# Fitting a helical minibinder to an aromatic patch on ubiquitin

This site on the target, ubiquitin, posed a mixed chemical problem. Its strands presented tryptophan, histidine and tyrosine rings, with charged side chains nearby. A binder had to cover the rings while compensating any polar groups that it cut off from water.

Target sequence: MYITVTVDMNRYSGKRFDLRLSDQYTAKKVIDLVWGIEKLEVPRRDGSWIRVQNKETHVYGSQILAERGVTNGDRLEIL

Starting 67-residue minibinder: HPVTDQEVFKLVFDVQDLIEKLPPDDQKKIRKKFREFTPILEAKKYDEAYEFAKKMIAELKALLAAQ

Every structure and every shift in binding came from computation, not measurement. A script chose the substitutions and applied them to the working design, the best binder up to that point.

## F9L

Binder F9, on helix 1, lay against target W49, H58 and Y60. With F9L, the predicted association seemed to deteriorate, and the substitution was dropped. No reliable pose emerged, but leucine may have covered the rings less well in this background.

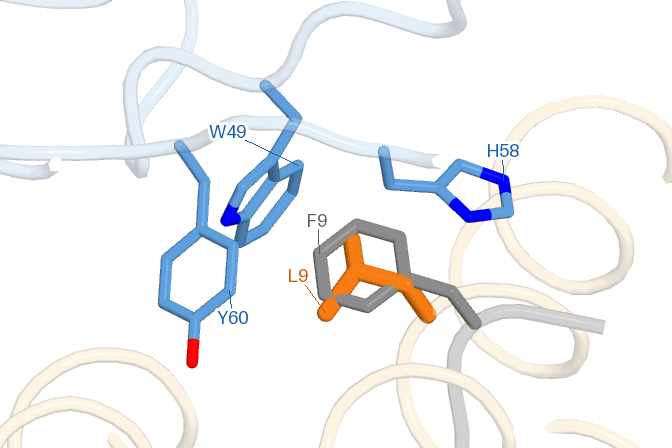
F9L is shown with target W49, H58 and Y60, the old side chain in gray, the new in orange and target residues in blue. Here and below, any dashes link polar atoms that lie close in one sampled model; a bond that most other predictions lack is treated as absent in the text.

## F37Y

Binder F37, on helix 2, touched target W49. For F37Y, predicted binding was lower, so phenylalanine stayed. The mutant could not be placed with confidence; burying an unpartnered hydroxyl was one possible cost.

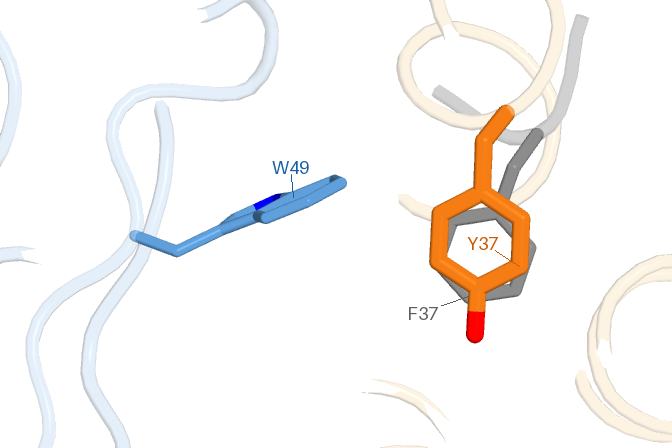
F37Y is shown beside target W49.

## F9M/R35Q

Binder F9 met the target's rings, and binder R35 on helix 2 rested on target D46. For F9M/R35Q, the computed strength of binding persisted, and the working design was unchanged.

M9 still reached target W49, H58 and Y60, while Q35 only grazed target D46. Binder D5 switched its hydrogen bond from target H58 to Y60. Position 9 apparently could manage without a ring.

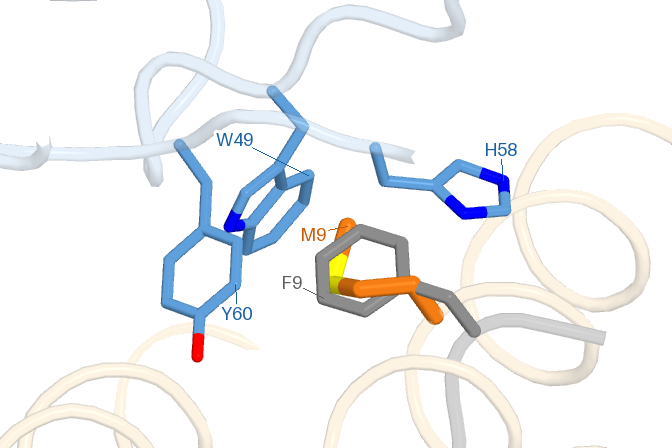
F9M is shown with target W49, H58 and Y60.

## R31Y

Binder R31, on helix 2, lay against target R45, bringing positive charges together. With R31Y, the binder was predicted to rank below the working design, and arginine stayed. Removing an apparent repulsion was not enough, and no dependable pose was available to explain why.

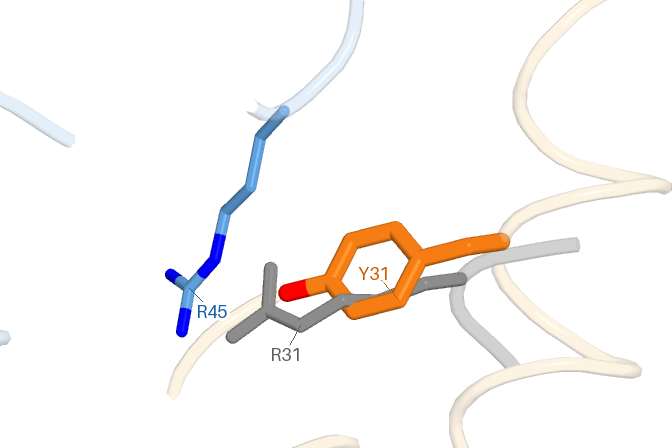
R31Y is shown beside target R45.

## Q6E/F9V/T38E

Binder Q6 on helix 1 hydrogen-bonded to the backbone of target E56, and binder F9 covered the rings. Binder T38 on helix 2 touched target G47 and hydrogen-bonded to target D46. What followed Q6E/F9V/T38E was a large predicted impairment, and the mutant was discarded.

Its pose was uncertain. Valine may have been too short, or glutamate repelled by target D46, but these effects were not separated.

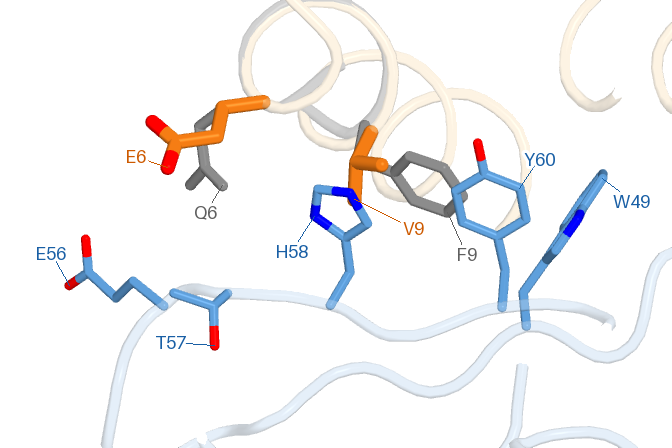
F9V and Q6E are overlaid on the earlier design's pose with target W49, E56, H58 and Y60.

## Q6L/E20T

Binder Q6 bonded to the target backbone, while binder E20 on helix 1 formed salt bridges with target R11 and R45. With Q6L/E20T, the modelled association deteriorated sharply, and neither substitution was kept.

No trustworthy pose was found. Leucine's side chain cannot hydrogen-bond and threonine carries no charge, so either change could have mattered.

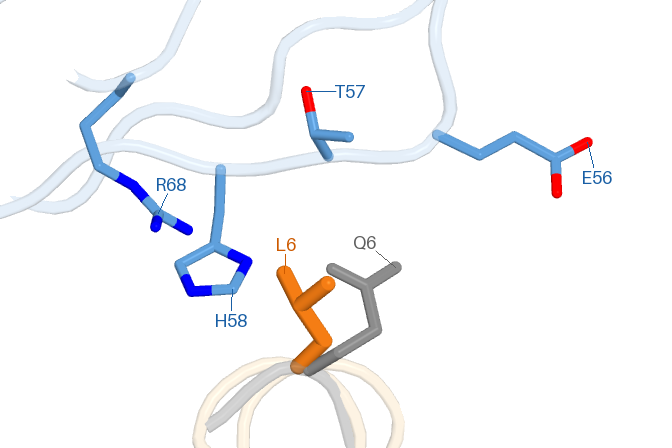
Q6L is overlaid on the earlier design's pose with target E56, T57, H58 and R68.

## Q16P/D26N/T38K

Binder Q16 on helix 1 touched target L79, binder D26 on helix 2 had no lasting contact, and binder T38 met target D46 and G47. For Q16P/D26N/T38K, predicted binding was lower, and the set was dropped.

The complex was unresolved. Proline may have distorted helix 1, although it was not tested alone.

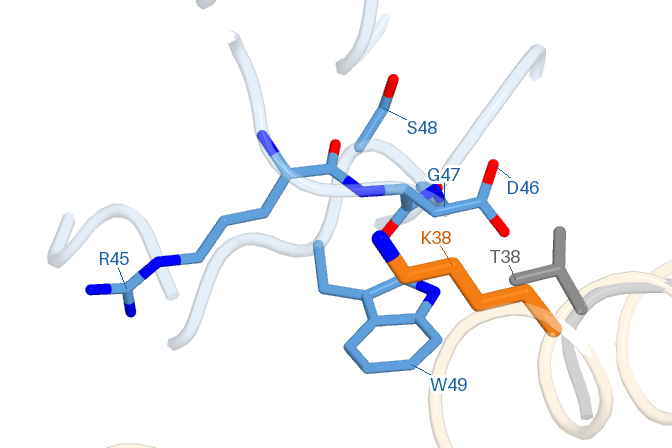
T38K is overlaid on the earlier design's pose with target R45, D46, G47 and W49.

## F13Y

Binder F13, on helix 1, rested against target R51 and L79. For F13Y, the predicted strength of binding grew, and this mutant became the working design.

Y13 kept those contacts and added a hydrogen bond to target H58, which lost its bond to binder D5. Binder Q16 moved from target L79 to R45, and binder F9 reached target L79. The hydroxyl probably helped by finding a polar partner while the ring stayed packed.

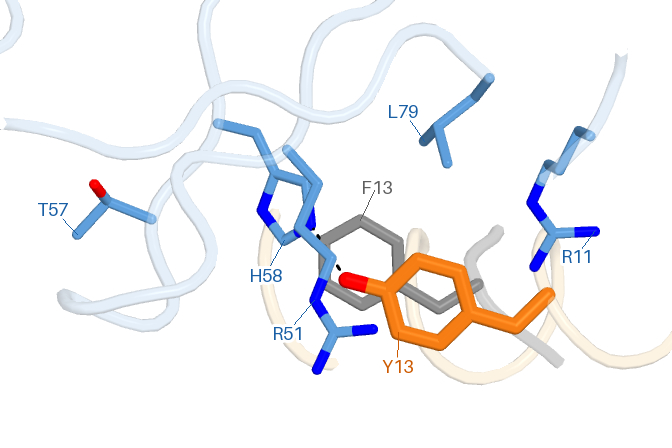
F13Y is shown with target R51, H58 and L79.

## F9Y/Y13R

Binder F9 now touched target W49, H58, Y60 and L79, and binder Y13 bonded to target H58. With F9Y/Y13R, the binder was predicted to rank far below the working design and was set aside.

Its placement was unreliable. Added polarity among the rings, or a positive charge near target R51, could have been responsible.

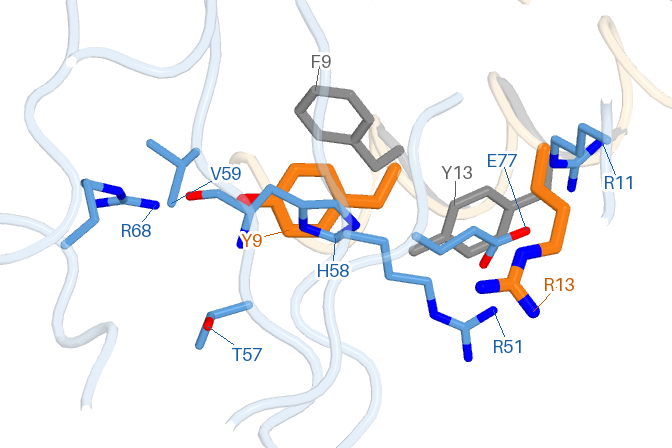
F9Y and Y13R are overlaid on the earlier design's pose with target R11, R51, H58 and R68.

## D5E/F9L/T38M

Binder D5 on helix 1 formed a salt bridge with target R68, binder F9 covered the rings, and binder T38 hydrogen-bonded to target D46. What followed D5E/F9L/T38M was a predicted enhancement of binding, and the whole set was carried forward.

E5 kept the salt bridge and hydrogen-bonded to target Y60. L9 touched target W49 and H58, and M38 lay against target G47 and W49. Binder R31 gained a salt bridge with target D46. Since F9L alone had been unfavorable, the longer E5 and M38, or the earlier Y13, may have offset or accommodated the smaller leucine.

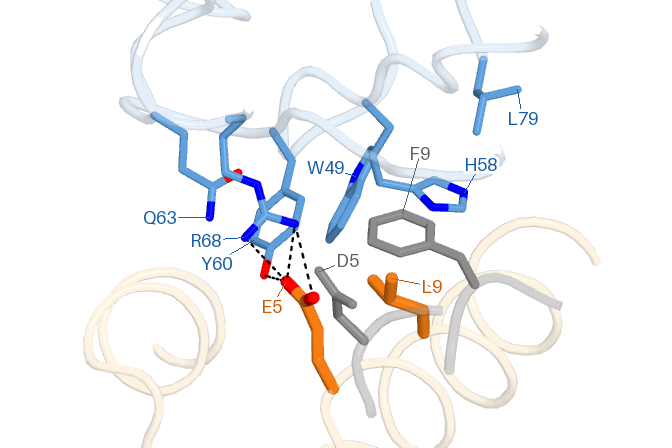
F9L and D5E are shown with target W49, H58, Y60 and R68.

## Q16L/D26N

Binder Q16 touched target R45 and bonded to the backbone of target D46; binder D26 still lacked a steady partner. With Q16L/D26N, the predicted association seemed to improve, and both substitutions were kept.

L16 lay against target R45 and W49, with a backbone hydrogen bond to that arginine, and binder L9 reached target Y60. Extra nonpolar cover seemed the likelier cause, since N26 made no stable contact, but neither substitution was isolated.

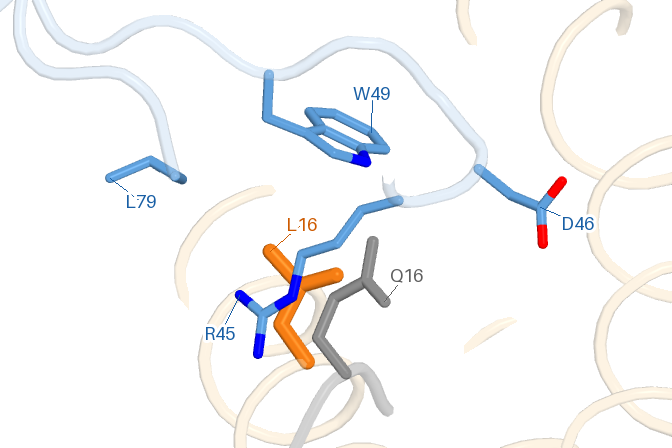
Q16L is shown with target R45, D46, W49 and L79.

## F34I

Binder F34, on helix 2, touched target D46 and W49. For F34I, computed binding was higher, and isoleucine entered the working design.

I34 retained only the contact with target D46, while binder M38 extended to target Y60. The smaller side chain may have let helix 2 settle more favorably.

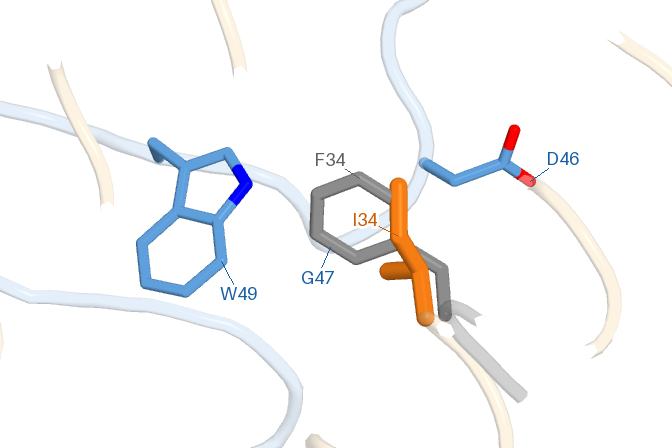
F34I is shown with target D46, G47 and W49.

## E5D/Y13F

Binder E5 paired with target R68 and hydrogen-bonded to target Y60, while binder Y13 bonded to target H58. For E5D/Y13F, the predicted strength of binding shrank greatly, and the reversions were rejected.

D5 kept the salt bridge, and F13 still touched target H58 and L79, but the hydrogen bonds to the rings vanished. Binder F37 also left target W49, and binder M38 left target Y60. This suggested that glutamate's reach, tyrosine's hydroxyl or both helped seat the binder.

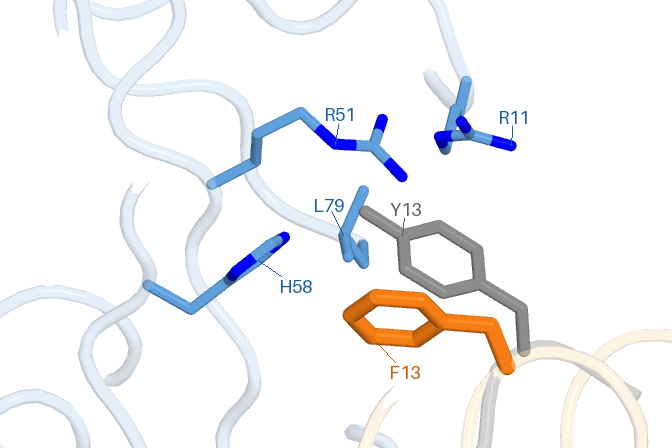
Y13F is shown with target R11, R51, H58 and L79.

## L9N/M38Y/E42Y

Binder L9 and M38 both touched target W49 and Y60. Binder E42 on helix 2 lay along target Y60, G61 and S62, hydrogen-bonding to the serine. With L9N/M38Y/E42Y, the binder was predicted to rank far below the working design, which stood.

No convincing pose emerged. Lost nonpolar contact and crowding by the tyrosines were both plausible causes.

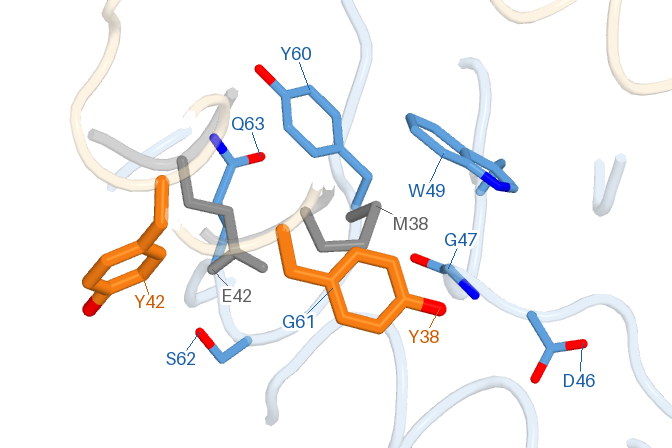
M38Y and E42Y are overlaid on the earlier design's pose with target G47, W49, Y60 and S62.

## M38N

Binder M38 spanned target G47, W49 and Y60. What followed M38N was a large impairment of modelled binding, so methionine stayed.

N38 hydrogen-bonded to target W49 and the backbone of target D46 and G47, but no longer reached target Y60. Binder L41 also lost target W49. The new polar contacts apparently could not repay the lost packing and the cost of shedding water.

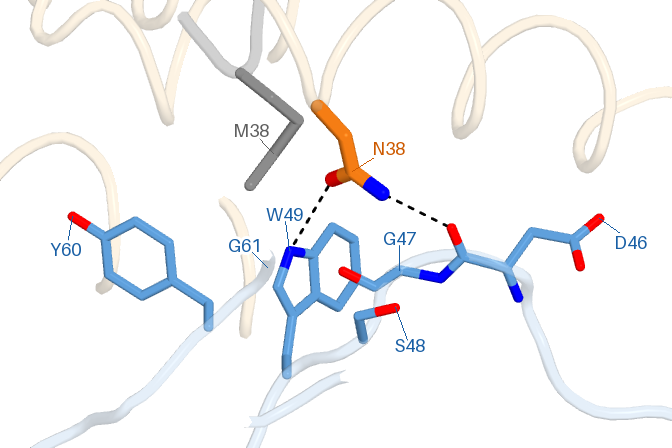
M38N is shown with target D46, G47, W49 and Y60.

## L16N

Binder L16 rested against target R45 and W49. With L16N, the predicted association deteriorated severely, and leucine stayed. The pose was uncertain, but asparagine's broadly similar size suggested that leucine's nonpolar character or helical preference mattered.

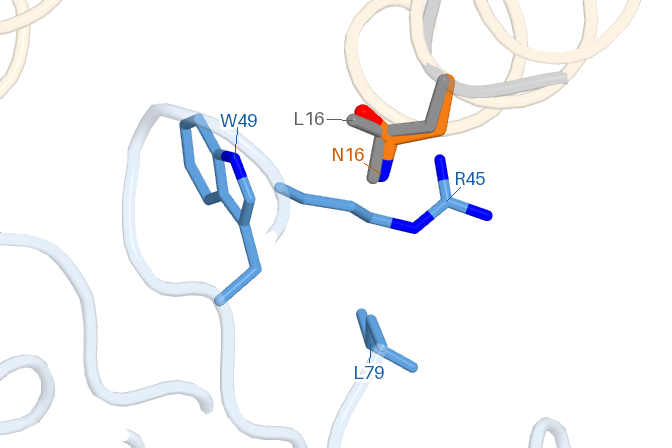
L16N is overlaid on the earlier design's pose with target R45, W49 and L79.

## D5E/F9L/F13Y/Q16L/D26N/F34I/T38M

The best design overall was the one reached with F34I. It had a confidently modelled interface and was predicted to bind far better than the start.

Final sequence: HPVTEQEVLKLVYDVLDLIEKLPPDNQKKIRKKIREFMPILEAKKYDEAYEFAKKMIAELKALLAAQ

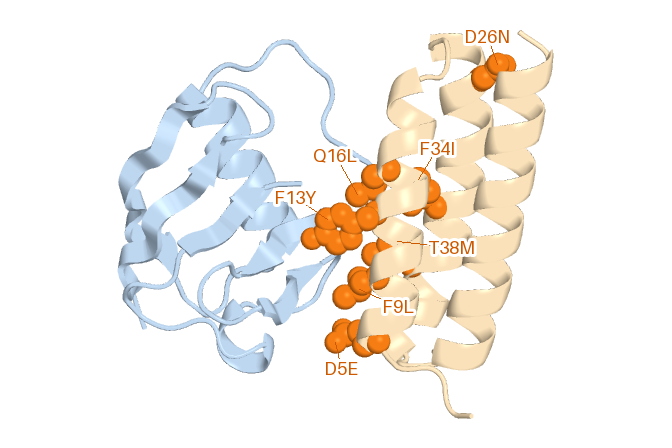
The final complex is shown with the target in pale blue, the binder in pale orange and side chains that differ from the start as orange spheres.

The predictions favored nonpolar cover over target W49 and Y60, supplied by binder L9, V12, L16, F37, M38 and L41, with isoleucine preferred to phenylalanine at position 34. The best choice at position 9 appeared to depend on the surrounding sequence.

Around that center, the favored design placed polar groups within reach of partners. Binder Y13 met target H58, binder E5 met target Y60 and R68, and binder E42 met target S62. Binder E20 and R31 complemented the charges of target R45 and D46, respectively.

The predictions disfavored asparagine at binder positions 16 and 38, tyrosine at 31 and 37, and shortening E5 while removing the Y13 hydroxyl. On this target, they favored added hydrogen bonds where the packing over the aromatic rings was preserved.